Mutational analysis of an antibody Fv modelled against RraB

The target was the ribonuclease E inhibitor RraB from Gammaproteobacteria.

Target sequence: MITKDSLIEMFNNISINTDWDMSKPMLWGYFFTDSNKEKLEKIAPLLEAEGYRVIDIYLSDKDTPNDIDLWWLHIEKIEIHTPDTLLKSNAFFYKFAENNNIDSYDGMDVGPISNIQPNH

Starting Fv, with heavy (HC) and light (LC) chains each numbered sequentially: VH: QVQLVQSGAEVKKPGASVKVSCKASGYTYTYYLMNWVRQAPGQGLEWMGWIFPADGETNYAQKVQGRVTMTADTSTSTAYMDLRSLRSDDTAVYYCARSRPRDRESNHGPRIVWGQGTTVTVSS VL: DIVMTQTPLSLSVTPGQPASISCKSSQSLVDIFGKTQLYWYLQKPGQPPQLLIYEVSNRKSGVPDRFSGSGSGTDFTLKISRVEAEDVGIYYCMQSLKDPWTFGQGTKVEIK

Modelled complex:
């Protein structure tokens, strides 16, 4: 489970590694995983009702041909976060996954609003 | 399963152009970067750039800036690398490689996947 | 650009003996989530590079457990506990934290 300390560290890493202004809106992505695609399809409209945009439900990579299917649900929202508000959002996503029998809330990403570009 | 299948070997003269294709399958093409990396004979690996098929954005290595065009056809899930004004030192194996567009807090993140390579020989 | 420096550039190893390859980066490879974007590849003769280790120490599924990665900061190590004939090739470390991706010079591993 993502801790407040790990989110504080994440914001510190952002300030060191990027020129982003985290006091401004950013594009935040959130990810759920399940072995059953249909479970993810059922929760997608519920997350839209909470104000998130559903981007896709897609099959994860396999390292070998025999790996079990793992499906991803990718949602996003333009918003401002602090470590505290992000902790609250993550807590909601963990509980949401549990309540809907989703295998995992599997993390987040963040970047500038205008596009999804790597900040490599 | 994720696969990247590249076009066949090419032999070119200096001053010509080459267009290498990379057909992707087994994943949602528009959600990942397609990188191009080359390897001259007996040398290490050199990154050339990437394209993001979702919006067509590109980032090119400085060394090939102005001579390379990377494109993507989302209807066929195929990426292309067009290298112009070929020189003998462009002789290399060219690889496509899929990567994530952003870092992610995740237990099951997708990995970089490589194509089989395309040999381009530039000789008079 | 992030410079990746591998040592040694060549290893000749008796079958069954260990091998160790060092990779040093010119700066931290830690991303915004605290993950280190350092990878190890094996390029067997006549083949494309094959992923062995991702994010410093995670073996790709199907990679034998005789391969292990470790490191922190800017110093990374790939170890092969018992080199086998199939392990012959050129090993590369690679960073994907920043554009351009950069690779070590490669370490050629041969059986003696």
């Amino acid at each position: 489970m993502i801790t407040k300390d790990s989110l504080i560290e994440m914001f510190n890493n952002i300030s060191i590694n990027t020129d982003w202004d985290m006091s401004k809106p950013m594009l935040w992505g959130y990810f759920f995983t399940d072995s059953n695609k249909e479970k993810l399809e059922k929760i997608a409209p519920l997350l839209e009702a909470e104000g998130y945009r559903v981007i896709d439900i897609y099959l994860s990579d396999k390292d070998t041909p025999n790996d079990i299917d793992l499906w991803w649900l990718h949602i996003e929202k333009i918003e401002i976060h602090t470590p505290d508000t992000l902790l609250k959002s993550n807590a909601f996503f963990y509980k949401f996954a549990e309540n809907n029998n989703i295998d995992s809330y599997d993390g987040m990403d963040v970047g500038p609003i205008s596009n999804i570009q790597p900040n490599h | 399963q994720v696969q990247l299948v590249q076009s066949g070997a090419e032999v070119k003269k200096p001053g010509a152009s080459v267009k290498v294709s990379c057909k992707a399958s087994g994943y949602t093409y528009t959600y990942y970067l397609m990188n191009w990396v080359r390897q001259a004979p007996g040398q290490g690996l050199e990154w050339m750039g990437w394209i993001f098929p979702a919006d067509g954005e590109t980032n090119y290595a400085q060394k090939v800036q102005g001579r390379v065009t990377m494109t993507a056809d989302t209807s066929t899930s195929t990426a292309y690398m067009d290298l112009r004004s070929l020189r003998s030192d462009d002789t290399a194996v060219y690889y496509c490689a899929r990567s994530r567009p952003r870092d992610r807090e995740s237990n099951h993140g997708p990995r970089i996947v490589w194509g089989q390579g395309t040999t381009v020989t530039v000789s008079s | 650009d992030i410079v990746m420096t591998q040592t040694p550039l060549s290893l000749s190893v008796t079958p069954g003996q260990p091998a160790s390859i060092s990779c040093k980066s010119s700066q931290s490879l830690v991303d915004i989530f605290g993950k280190t974007q350092l990878y190890w590849y094996l390029q067997k003769p006549g083949q494309p590079p094959q992923l062995l280790i991702y994010e410093v120490s995670n073996r790709k599924s199907g990679v034998p457990d005789r391969f292990s990665g470790s490191g922190s900061g800017t110093d990374f190590t790939l170890k092969i506990s018992r080199v086998e004939a199939e392990d012959v090739g050129i090993y590369y470390c690679m960073q994907s934290l920043k554009d351009p991706w950069t690779f070590g010079q490669g370490t050629k591993v041969e059986i003696k």

All structures and binding effects described here were predicted by computation, and none was measured.

The first design, HC P101L/R104N, left computed binding about the same, so the starting sequence remained the incumbent. Leu101 lost the proline's contact with target Ile116, and Asn104 lay against target Asp109, giving up the arginine's packing with Phe31 and hydrogen bond to Tyr58. A new salt bridge from HC Arg102 to target Glu76 may have offset these losses.

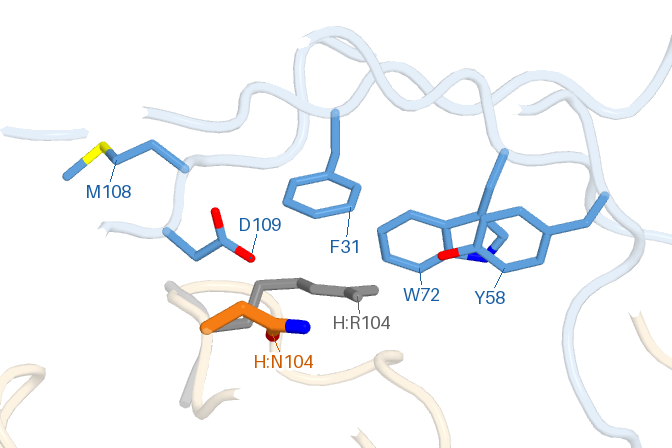
HC R104N near target Phe31, Tyr58 and Asp109, with the old side chain gray, the new one orange and target residues blue. Throughout, dashed lines are the polar contacts of just the one model drawn; a bond that most other predictions lack is treated as absent in the text.

HC R102H with LC S96K was expected to reduce affinity sharply and was discarded. Arg102 had formed a salt bridge with target Asp109, hydrogen-bonded to the Leu27 backbone and rested against Val110 and Gly111, whereas LC Ser96 had no stable contact. The mutant could not be placed reliably on the target. A shorter, largely neutral histidine would be a poor partner for Asp109, although either mutation could have been responsible.

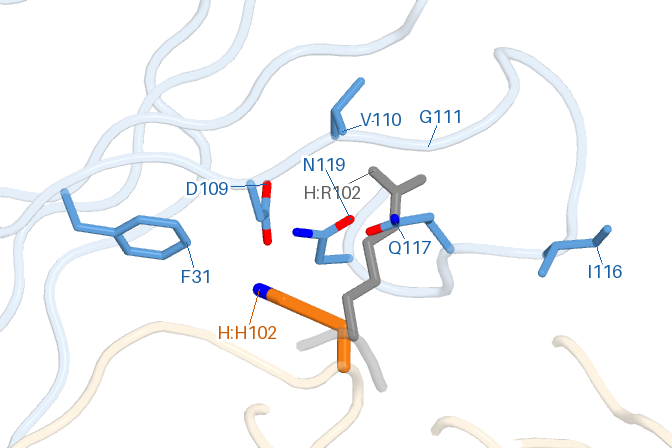
HC R102H with target Asp109, Val110 and Gly111.

HC G109L made no appreciable difference to predicted binding and was not retained. This CDR-H3 glycine only grazed target Trp72, and leucine found no lasting partner, so the added hydrophobic bulk apparently went unused.

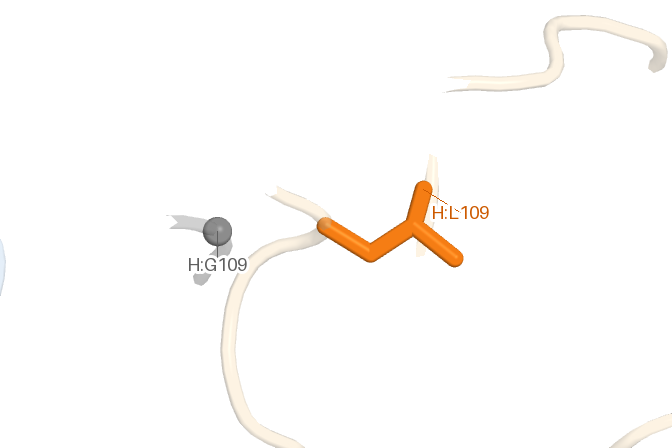
HC G109L, with the earlier binder superimposed on the new pose.

Combining HC Y31F with LC S96N was computed to be unfavorable, and the incumbent stood. The phenylalanine stayed against target Ile55 and Asp56 and also met His74, but, having no hydroxyl, lost the tyrosine's hydrogen bond to the Ile55 backbone. That loss was a plausible cost, although Asn96, which like serine held no target contact, was not tested separately.

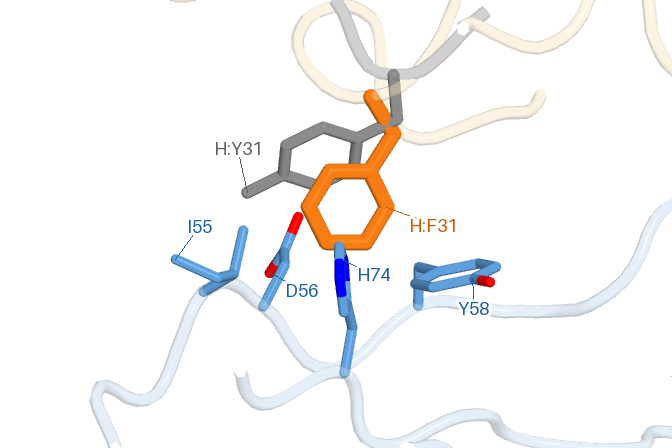
HC Y31F beside target Ile55, Asp56 and His74.

With LC S96E/D99S, computed binding went up, and this design became the incumbent. Neither original CDR-L3 residue had engaged the target consistently. Ser99 now lay against the target's terminal His120 and hydrogen-bonded to its backbone, while Glu96 brushed the same residue. A small neutral hydroxyl may suit a chain terminus better than a carboxylate, but this comparison could not apportion the gain.

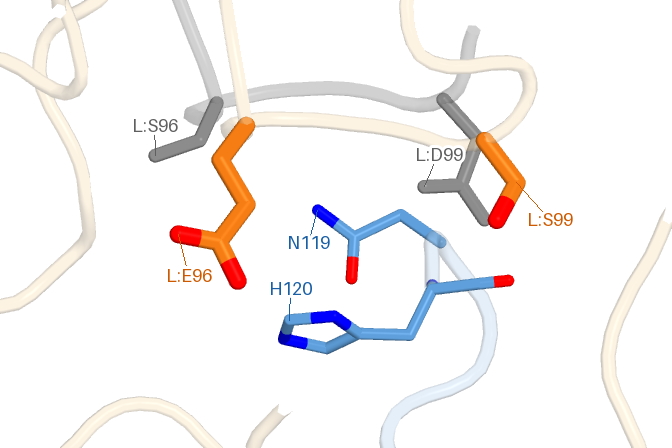
LC S96E/D99S with target Asn119 and His120.

Computed binding fell steeply with HC R102K, which was rejected. Lysine kept none of the arginine's interactions with target Leu27, Asp109, Val110 and Gln117, and the pose shifted. HC Arg104 took over the Leu27 and Asp109 contacts, abandoning Phe31 and Tyr58. Positive charge alone was evidently insufficient, and the site probably favored the flat guanidinium group, which can donate hydrogen bonds in several directions.

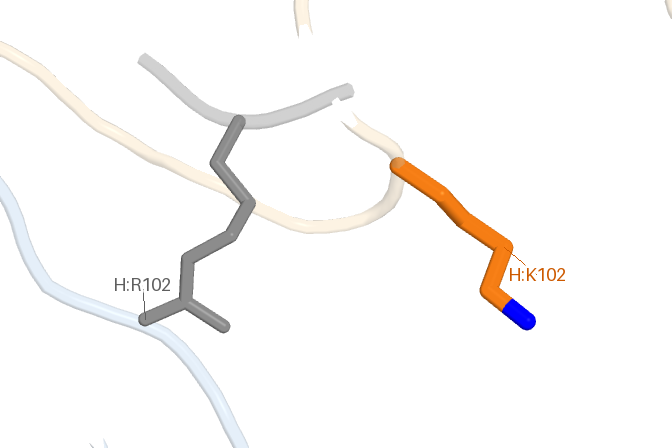
HC R102K, with the earlier binder superimposed on the new pose.

HC Y32W was expected to enhance affinity and was carried forward. In CDR-H1, Tyr32 had scarcely reached target Tyr58, whereas tryptophan packed against it, presumably because the larger indole spanned the gap. HC Arg102 also gained packing with target Leu27.

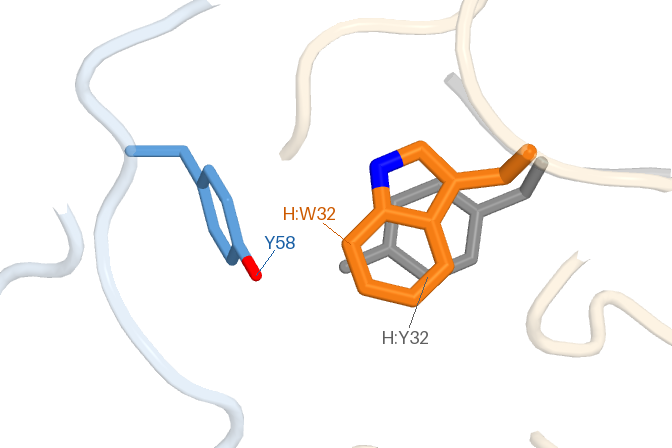
HC Y32W next to target Tyr58.

Shortening a CDR-L3 side chain through LC E96D lowered predicted affinity, so glutamate was kept. Marginal contact with target Asn119 gave way to equally marginal contact with His120, and HC Ser106 lost its hydrogen bond to target Asp106. Since the charge was unchanged, reach may have mattered, perhaps indirectly.

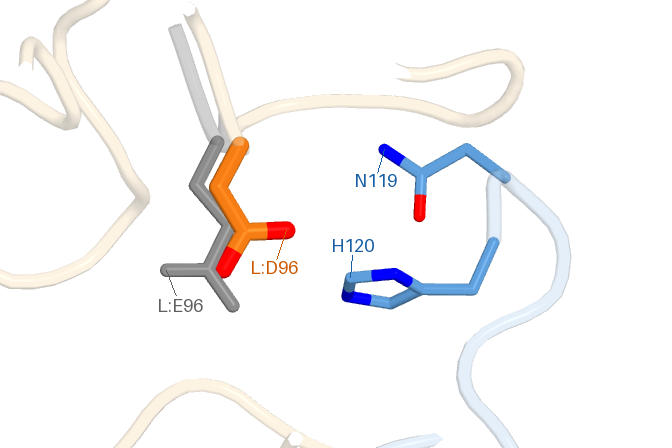
LC E96D near target Asn119 and His120.

HC Y31E/E105P was computed to be strongly unfavorable and was dropped. Glu31 retained contact with target Ile55 but not with Asp56, whose like charge may have repelled it. In CDR-H3, Glu105 had packed with target Ile2 and Met108 and paired with the Met108 backbone. Proline, which has no amide hydrogen, lost this pairing. Hydrogen bonds from HC Ser106 and His108 to target Asp106 also disappeared, as did the contact of LC Phe33 with Met108. The wider disruption suggested a distorted loop, though the two mutations were not separated.

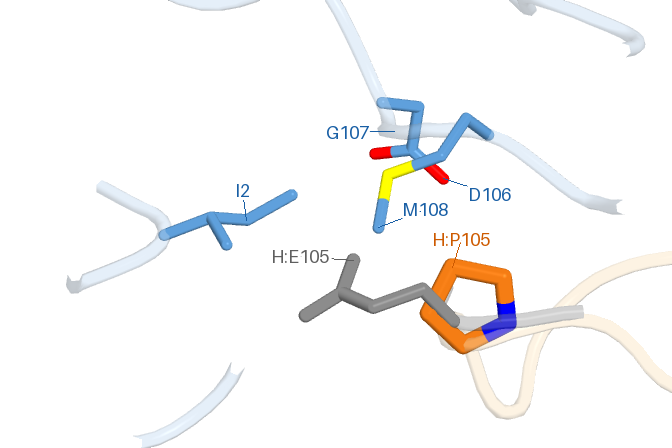
HC E105P with target Ile2, Asp106, Gly107 and Met108.

HC E105S raised computed binding and gave a new incumbent. Serine preserved the backbone pairing and packing with target Met108 and added a side-chain hydrogen bond to that residue's backbone. This apparently outweighed losing the contact with target Ile2 and the bond from HC Ser106 to the Asp106 backbone. Removing a carboxylate near target Asp106 and Asp109 may also have helped.

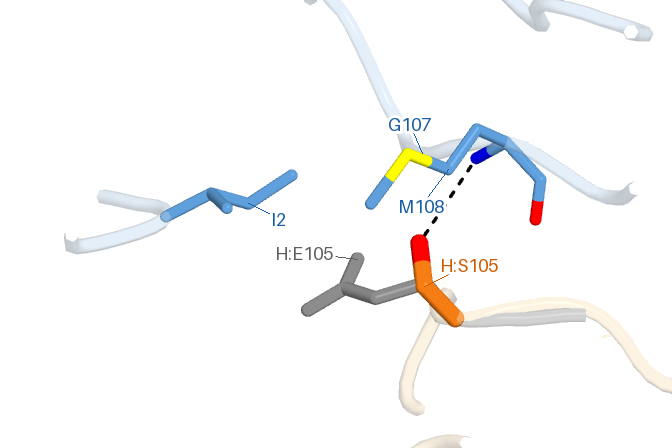
HC E105S beside target Ile2, Gly107 and Met108.

The reversion LC E96S was expected to reduce affinity and was not adopted. Glutamate had no persistent target contact and serine only skimmed target His120, so the contacts did not explain the decline. The result did indicate that Glu96 contributed in its own right when LC Ser99 was present.

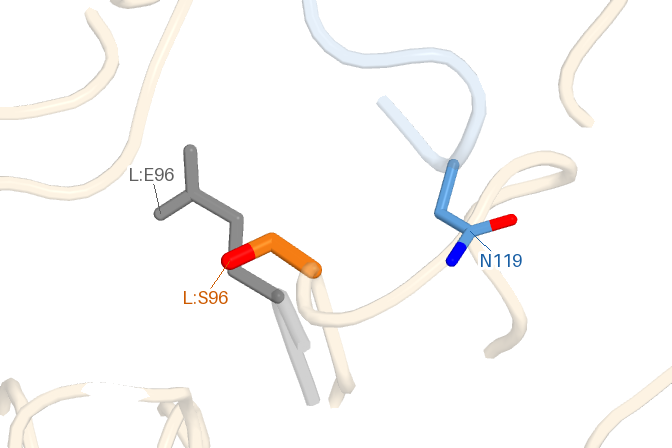
LC E96S near target Asn119.

Predicted affinity was essentially unchanged by HC S106T, and serine stayed. Threonine remained against target Asp106 but lost the hydrogen bond to it, suggesting that this bond was not decisive alone.

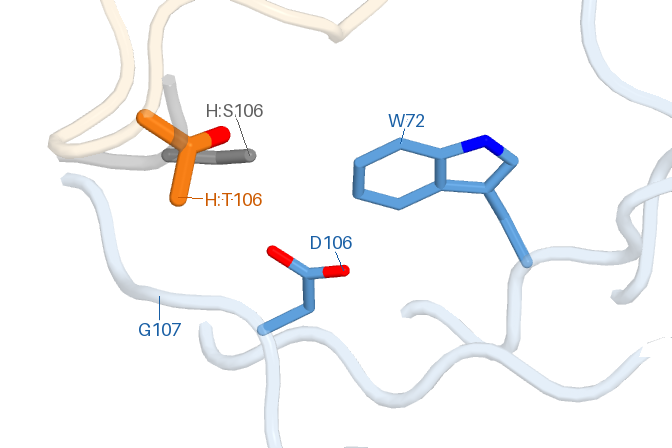
HC S106T with target Trp72, Asp106 and Gly107.

HC D103E was computed to be neutral and was set aside. Both acidic side chains lay at the fringe of target Met108 and Asp109, and the extra methylene brought no new interaction.

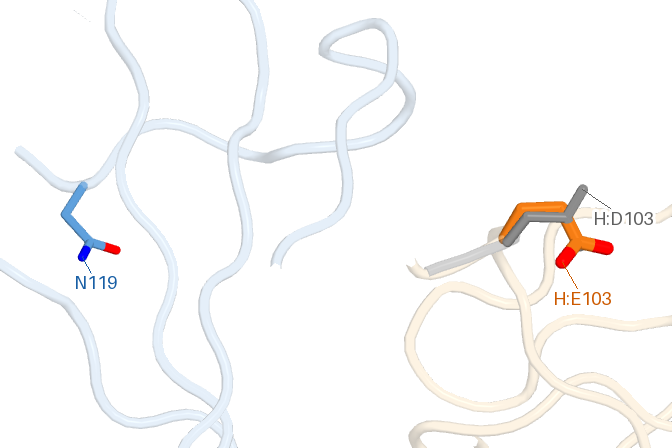
HC D103E near target Asn119.

After HC F52K, computed binding held roughly level, leaving the incumbent in place. Lysine exchanged this CDR-H2 ring's packing with target Ile116 for glancing contact with Ser114, Asn115 and Ile116, while LC Ile32 gained contact with target Asn13. The aromatic contact therefore appeared dispensable.

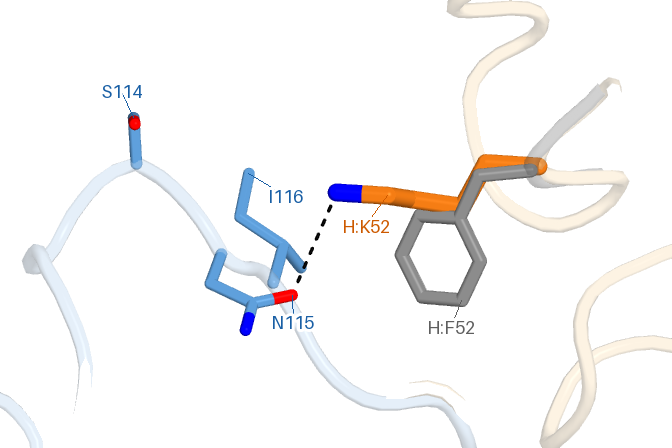
HC F52K alongside target Ser114, Asn115 and Ile116.

LC E96W was expected to reduce affinity severely and was rejected. Neither side chain held a target contact, and although HC Ser106 lost its hydrogen bond to target Asp106, HC Arg111 gained one to the Asp61 backbone. These changes did not account for so large a decline, which may have reflected crowding within the Fv by the indole.

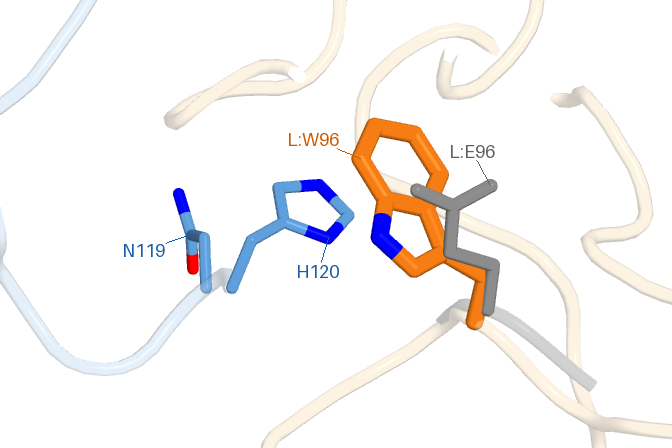
LC E96W near target Asn119 and His120.

The best design overall carried HC Y32W/E105S and LC S96E/D99S. Its computed binding was far better than that of the starting Fv, and its interface was modelled with confidence.

Final sequence: VH: QVQLVQSGAEVKKPGASVKVSCKASGYTYTYWLMNWVRQAPGQGLEWMGWIFPADGETNYAQKVQGRVTMTADTSTSTAYMDLRSLRSDDTAVYYCARSRPRDRSSNHGPRIVWGQGTTVTVSS VL: DIVMTQTPLSLSVTPGQPASISCKSSQSLVDIFGKTQLYWYLQKPGQPPQLLIYEVSNRKSGVPDRFSGSGSGTDFTLKISRVEAEDVGIYYCMQELKSPWTFGQGTKVEIK

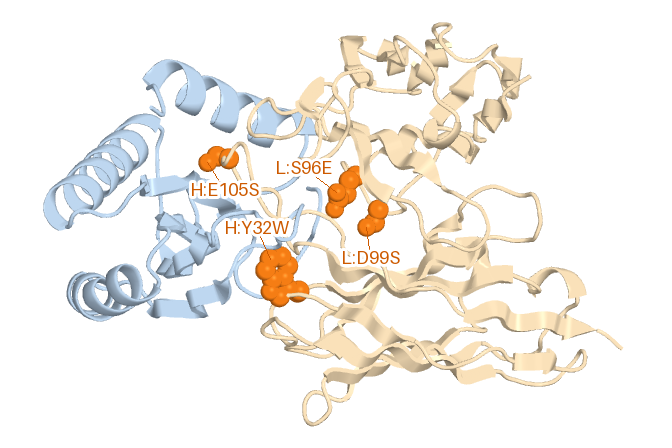
The final complex, with the target pale blue, the binder pale orange and the mutated side chains as orange spheres.

Taken together, the predictions favored a CDR-H3 anchored on the target strand from Asp106 to Gly111, with HC Arg102 engaging Asp109 and the Leu27 backbone, and a small hydroxyl residue at HC 105 bonding to the Met108 backbone. They also favored tryptophan at HC 32 against target Tyr58, and LC Glu96 alongside Ser99, although neither LC residue held a firm target contact in the final model. HC Arg98 and Arg111 formed salt bridges with target Asp61 and Asp63, and LC Ile32 and Phe33 covered a hydrophobic patch of Met10, Ile14, Trp20 and Met108, but these positions were not varied.

The predictions argued against replacing HC Arg102, even with lysine, and against aspartate, serine or especially tryptophan at LC 96. Proline at HC 105 and replacement of HC Tyr31 were also disfavored, though only in paired mutations. HC positions 52, 101, 103, 104, 106 and 109 tolerated the substitutions tried, without a predicted gain.